# Editing a minibinder against a Geomicrobium DUF910 protein

The surface this binder covers on a DUF910 domain-containing protein from Geomicrobium is made mostly of a loop and the helix that follows it. The loop offers backbone groups for hydrogen bonding, while the helix mixes nonpolar side chains with glutamates and ends in a hydrophobic patch.

Target sequence: MEDFKNVYDIRQFLMKYNSVIYTRDPITDLYLMEEELRALYDVKLIDPKRYMHGKLLLGREAERLQAEHNKKTNDMEEL

Starting minibinder, 69 residues: SEARRQAIIEIFQSGPGYNNPRNEGIAEKRRIKASGSTSAADRARLRELERILKQYRSDRRIYLLSLLQ

Predicted structure:
Amino acid sequence: MEDFKNVYDIRQFLMKYNSVIYTRDPITDLYLMEEELRALYDVKLIDPKRYMHGKLLLGREAERLQAEHNKKTNDMEEL
Amino acid sequence: SEARRQAIIEIFQSGPGYNNPRNEGIAEKRRIKASGSTSAADRARLRELERILKQYRSDRRIYLLSLLQ
């Protein structure tokens, strides 16, 4: 098993379990990817270290995109 | 039933694609919320979508557990 390097690696990994996550909203996609990764962990198809690494990657990317979205929205509306 | 369980497993083995009930349901849920509608029809649709998503997650677990066999 390979360590996840980025969100793309996680997405490709989930496709191996026939989990295709694409909702046209990248923040929602990251949330759903974490949900699927947790489902795999709960049934022991991935080990705890790999799950925690993937969860951290997905969480940080989701927080980054959310902050980016909030900044763009606030800048436009608070002029 | 066992027949229903096997049908669920076969669906996920074949691959649900981009138009699966979860992706479609989340997309519709988000469109309704983005519209700002609080109509009774939209609230009922949101409840139905939540039920569909819950069923999908339950079915997904059945499939994942089958991979341990």
């Amino acid at each position: 098993m390979e360590d996840f390097k980025n969100v793309y690696d996680i997405r490709q990994f989930l496709m191996k379990y026939n989990s295709v996550i694409y909702t046209r909203d990248p923040i929602t996609d990251l949330y759903l990817m974490e949900e699927e990764l947790r489902a795999l962990y709960d049934v022991k198809l991935i080990d705890p270290k790999r799950y925690m690494h993937g969860k951290l990657l997905l969480g940080r990317e989701a927080e980054r995109l959310q902050a980016e979205h909030n900044k763009k929205t606030n800048d436009m509306e608070e002029l | 039933s066992e027949a229903r369980r096997q049908a669920i497993i076969e669906i996920f083995q074949s691959g649900p694609g981009y138009n699966n009930p979860r992706n479609e349901g989340i997309a519709e849920k988000r469109r309704i919320k983005a519209s700002g509608s609080t109509s009774a029809a939209d609230r009922a649709r949101l409840r139905e979508l939540e039920r569909i998503l819950k069923q999908y997650r339950s079915d997904r677990r059945i499939y994942l557990l089958s991979l341990l066999q």

All structures and binding outcomes here are computed, with nothing measured in the lab.

In the starting model, the binder's second helix meets the target's loop and the early turns of that helix. Its third helix covers target E35, E36 and the hydrophobic patch of A39, L40, V43 and L45. Each variant is made from, and compared with, the parent sequence, meaning the best design so far. Edits always refer to binder residues.

## R31→W

With R31→W, predicted affinity holds. Neither the arginine nor the tryptophan at this second-helix position keeps a consistent contact with the target, so the large ring appears to have nothing to bury itself against. The parent sequence stays as it is.

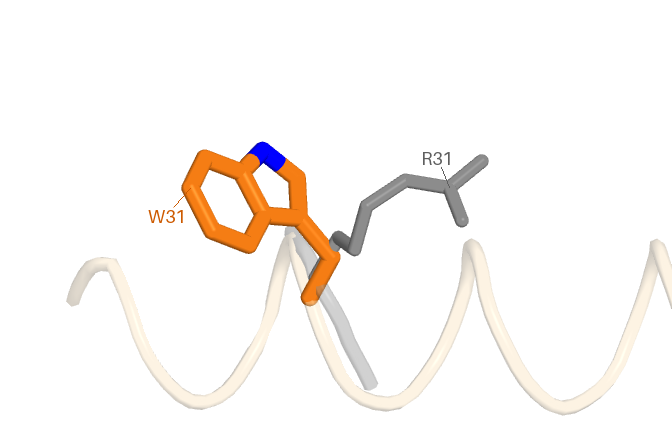
R31→W, with the old binder laid onto the new pose, shows the old side chain in gray and the new in orange; target residues, blue in close-ups, are too distant to appear. Each close-up shows one of several predicted models, with close polar atoms joined by dashes; a bond that most other predictions lack is treated as absent in the text.

## R60→I

The R60→I variant is predicted to bind more weakly than the parent sequence. From the third helix, R60 forms a salt bridge with target E36 and a hydrogen bond to the backbone of target Y17. Isoleucine can supply neither, a likely reason for the loss, although the variant cannot be placed reliably on the target. Arginine stays.

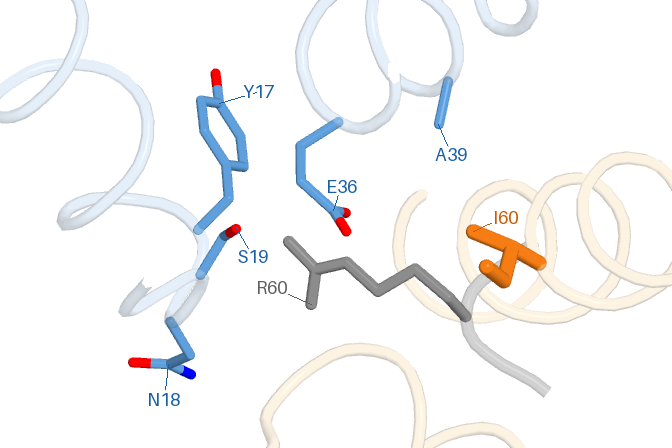
R60→I beside target Y17, N18, S19, E36 and A39.

## R60→L

For R60→L, the predicted outcome is a large loss of affinity. Leucine also lacks the charge and hydrogen-bond donors that link arginine to target E36 and Y17, and the binding geometry is again uncertain. Both results suggest that nonpolar bulk cannot replace those links, though the contacts do not explain why leucine fares worse. The edit is dropped.

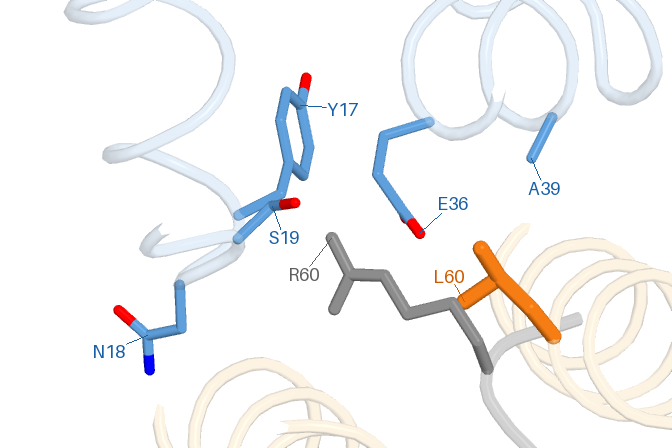
R60→L with target Y17, N18, S19, E36 and A39.

## Y63→V

Y63→V is a predicted loss for binding. This third-helix tyrosine only grazes target Y17 and N18, and the valine variant has no dependable docked structure, so contacts explain little. The ring might support the binder's own fold, or the β-branched valine might suit the helix poorly. Tyrosine is retained.

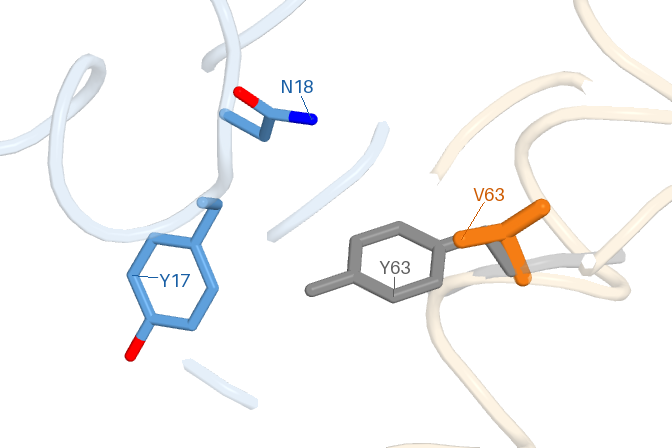
Y63→V near target Y17 and N18.

## N23→M

In the models, N23→M seems inconsequential for binding. The second-helix asparagine hydrogen-bonds to the backbone of target V20, whereas methionine rests against target I21 and L32.

Nearby, binder N19 picks up a bond to the V20 backbone, binder R22 trades a hydrogen bond with target S19 for a salt bridge with target E35, and binder Y18 loses its contacts with the loop. These changes may roughly cancel, and the edit is not kept.

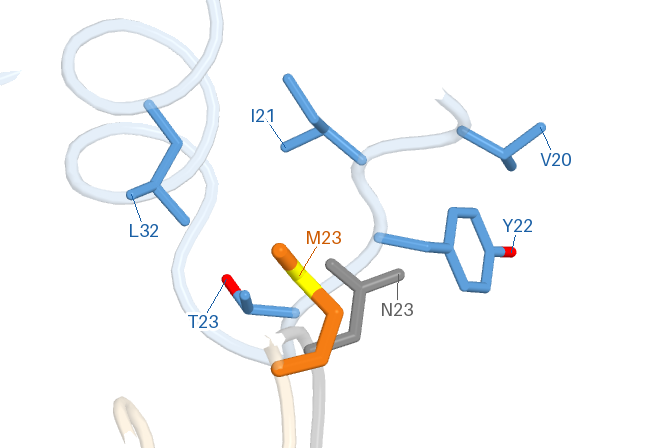
N23→M among target V20, I21, Y22, T23 and L32.

## L68→I

After L68→I, computed affinity is about the same. At the end of the third helix, both leucine and isoleucine lie against target V43 and L45. This edge of the hydrophobic patch apparently accepts either branching pattern. The parent sequence keeps leucine.

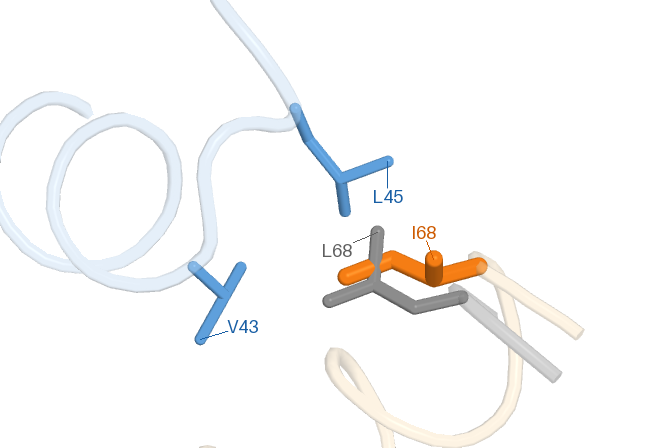
L68→I next to target V43 and L45.

## N23→Q

The N23→Q variant is expected to bind about as strongly as the parent sequence. Longer by one carbon, glutamine bonds to the backbone of target Y22 instead of V20 and touches target T23. Binder R22 and Y18 shift their contacts as they do with methionine. One backbone partner seems as useful as another, and asparagine remains.

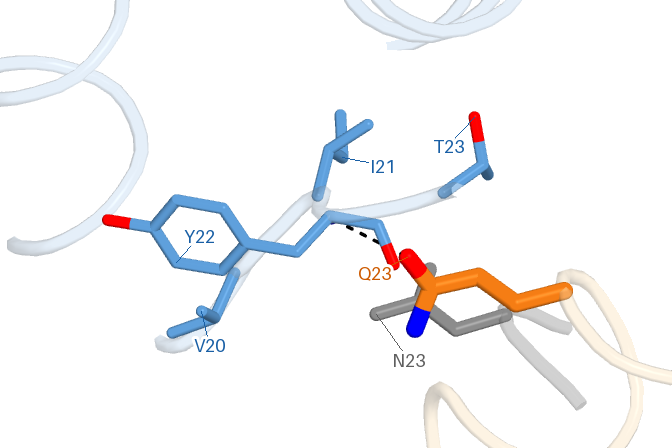
N23→Q alongside target V20, I21, Y22 and T23.

## R22→V and L68→F

For R22→V with L68→F, the prediction is a loss of affinity. In the second helix, R22 hydrogen-bonds to target S19, leans on L32 and pairs with E36. Valine cannot make those polar links, and phenylalanine may be awkward where L68 meets target V43 and L45. With two edits and an uncertain pose, neither can be singled out. Both are discarded.

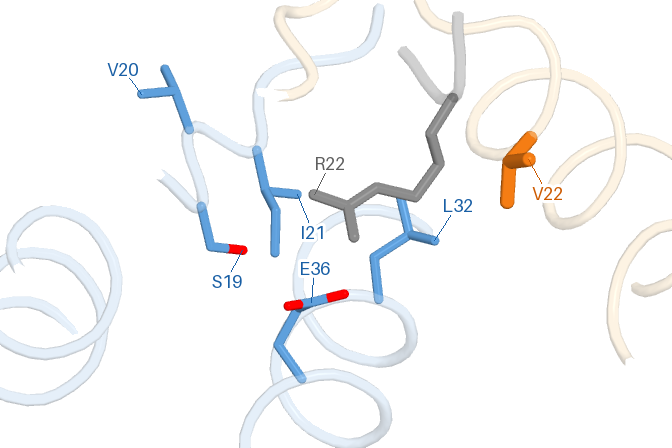
R22→V with target S19, V20, I21, L32 and E36.

## Y63→N

Y63→N is a large loss for modelled binding. Tyrosine's slight contact with target Y17 and N18 hardly accounts for this, and the variant yields no trustworthy pose. Asparagine and valine both remove the ring and are both modest helix formers, so a structural role for Y63 is plausible. It stays in place.

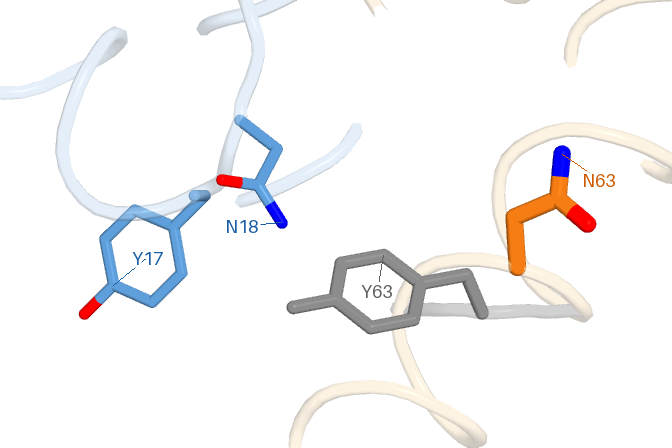
Y63→N beside target Y17 and N18.

## F12→I and Q13→M

Together, F12→I and Q13→M appear unfavorable to predicted binding. In the first helix, F12 hydrogen-bonds through its backbone to target N18, which Q13 only brushes. Isoleucine has the same backbone groups, so the cause may be indirect, perhaps altered packing within the binder. The variant's placement is unreliable and the two effects cannot be separated. Neither edit is kept.

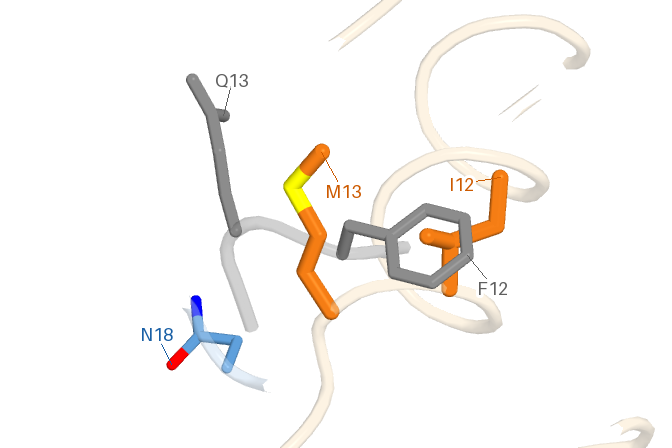
F12→I and Q13→M near target N18, with the variant laid onto the earlier design's pose.

## A27→L

As a result of A27→L, predicted affinity increases. Alanine at this second-helix position makes no lasting contact, while leucine reaches target T23 and T28. Threonines carry methyl groups that a longer nonpolar side chain can cover. That added packing probably outweighs the loss of binder Y18's loop contacts and binder R22's hydrogen bond to target S19. L27 joins the parent sequence.

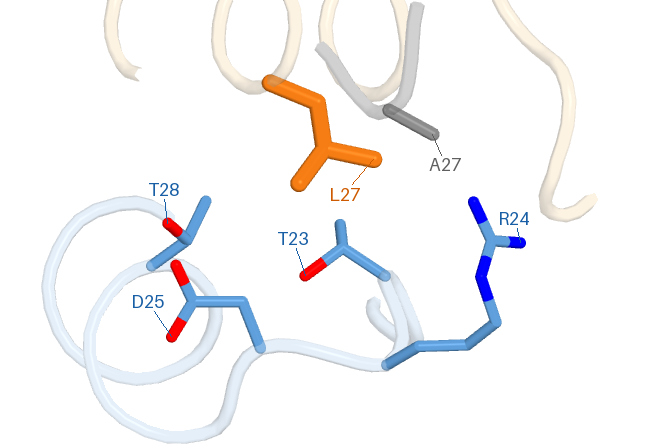
A27→L with target T23, R24, D25 and T28.

## L68→V

The L68→V variant is predicted to bind about as well as the new parent sequence. Leucine here touches only target L45, while valine touches both V43 and L45. Binder Y18 and R22 also regain contacts with target V20 and S19, respectively, with no clear benefit. Position 68 again looks tolerant of branched aliphatic residues, and leucine stays.

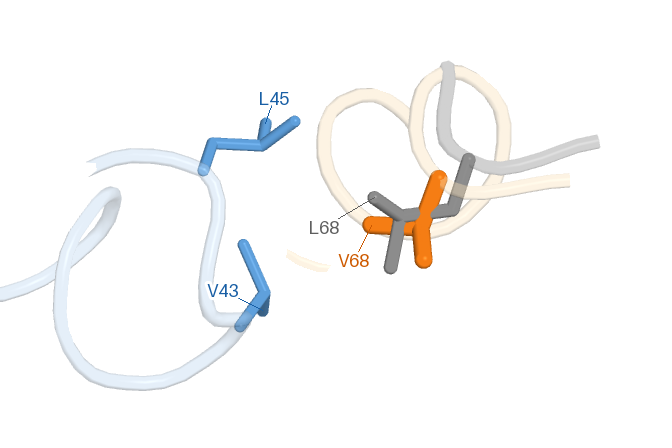
L68→V beside target V43 and L45.

## N23→R and R57→H

For N23→R with R57→H, the computed outcome is lower affinity. Arginine at 23 bonds to the backbone of target Y22, giving up asparagine's contacts with target V20 and T23. In the third helix, histidine replaces R57's salt bridge to target E35 with a hydrogen bond. Binder R22 gains a bridge to E35, and binder I26 loses touch with target T28.

Mostly uncharged, histidine may be a poorer partner for glutamate, but either edit could be responsible. Neither goes forward.

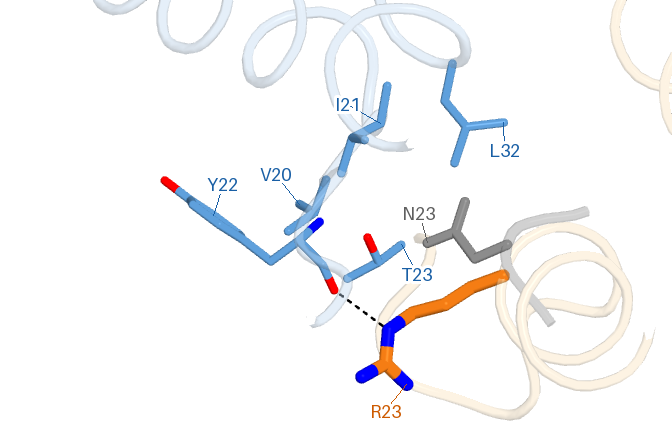
N23→R among target V20, I21, Y22, T23 and L32.

## N23→Q alongside L27

With L27 in place, N23→Q is predicted to be binding-neutral. This time glutamine preserves asparagine's bond to the target V20 backbone and its contact with T23, and it also reaches target L32. The extra contact brings no evident advantage, so the parent sequence is unchanged.

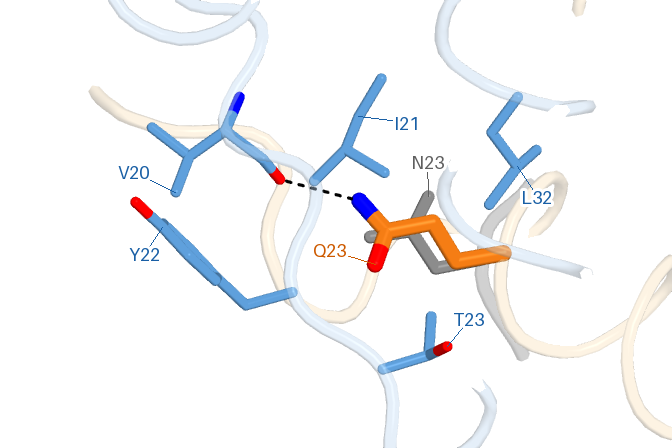
N23→Q with target V20, I21, Y22, T23 and L32.

## L27→Y

L27→Y seems to make little difference to computed binding. Leucine sits against target T23 and T28, whereas tyrosine lies along target R24 and D25, and binder I26 loses its contact with T28. The ring appears to exchange one small patch for another of similar value. Leucine is kept.

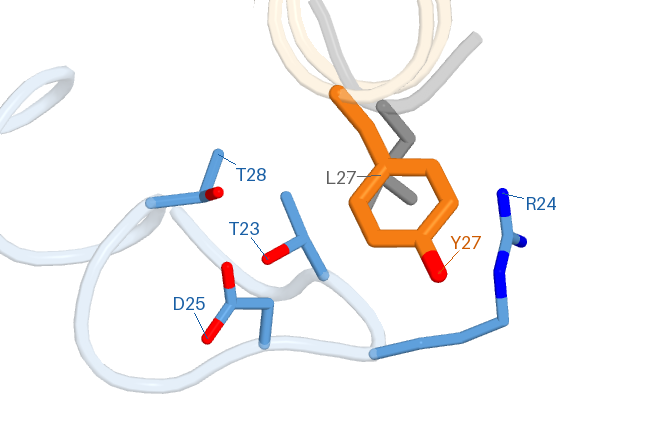
L27→Y near target T23, R24, D25 and T28.

## I26→F

With I26→F, predicted affinity rises sharply. From the second helix, isoleucine touches target T28 and L32. Phenylalanine keeps both and extends to target Y31 and E35, spanning neighboring turns of the target helix. Its broad, flat ring probably covers this surface more fully than isoleucine can. Binder N23 also gains contact with target L32, while binder L27 loses target T23. F26 is carried forward.

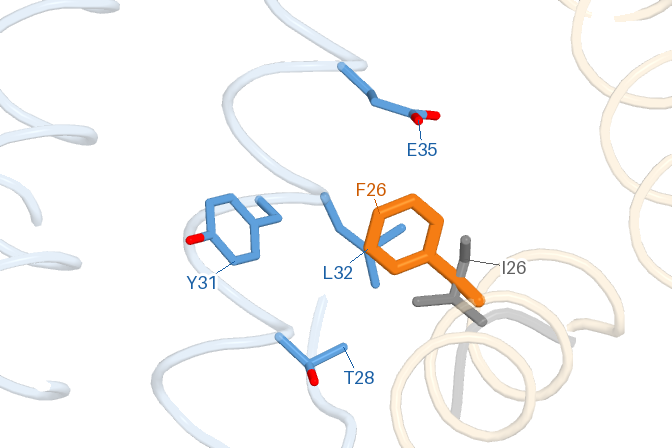
I26→F with target T28, Y31, L32 and E35.

## P21→L and G25→A

The variant carrying P21→L and G25→A is predicted to bind more strongly than the parent sequence. Neither second-helix position has a persistent target contact before or after, so contacts do not explain the gain. Leucine and alanine generally favor helices more than proline and glycine do, and may steady the segment that presents binder R22, N23 and F26. Both edits are kept, with their separate contributions unknown.

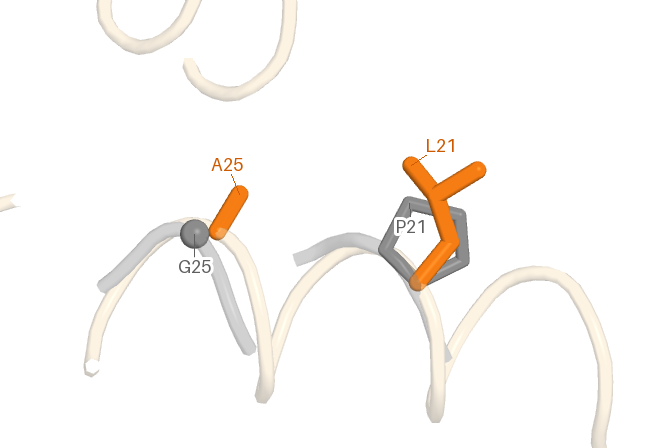
P21→L and G25→A, with no target residue near enough to draw.

## The resulting design

The best design overall combines P21→L, G25→A, I26→F and A27→L. It is predicted to bind far better than the start, and its interface is modelled with confidence.

Final sequence: SEARRQAIIEIFQSGPGYNNLRNEAFLEKRRIKASGSTSAADRARLRELERILKQYRSDRRIYLLSLLQ

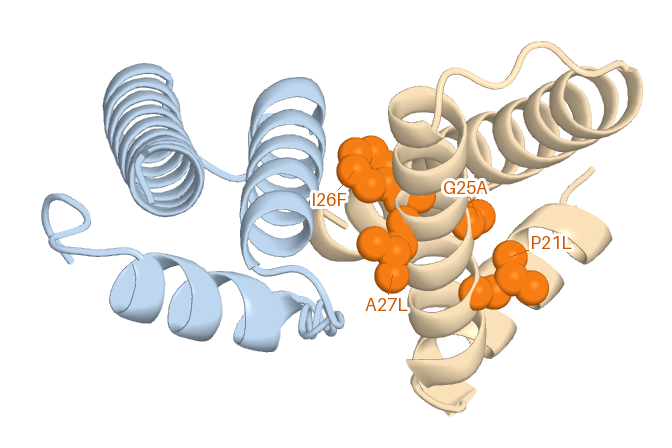
The whole final complex, with the target in pale blue, the binder in pale orange and side chains that differ from the start as orange spheres.

## What this target wants from a binder

Along the binder's second helix, the predictions favor an aromatic ring at 26 to cover target T28, Y31, L32 and E35. Position 27 benefits from more reach than alanine offers, with leucine and tyrosine faring similarly. Away from the contact surface, the helix-friendly pair L21 and A25 is favored.

Polar links surround this packing. In the final model, binder R22 and R60 pair with target E36, binder R30 with target D25, and binder E24 with target R24. The evidence is strongest for arginine at 60, where both nonpolar replacements lower predicted affinity. Binder N19 and N23 hydrogen-bond to the target V20 backbone, although position 23 also accepts glutamine or methionine.

Binder L64, L65, L67 and L68 cover the target's hydrophobic patch and nearby Y17, with isoleucine or valine serving about equally at 68. The predictions also favor keeping tyrosine at 63, despite its light initial contact; in the final model it hydrogen-bonds to target N18. They argue against shrinking that residue or removing the charge at 60, and against three pairs judged only in combination: R22→V with L68→F, F12→I with Q13→M, and N23→R with R57→H.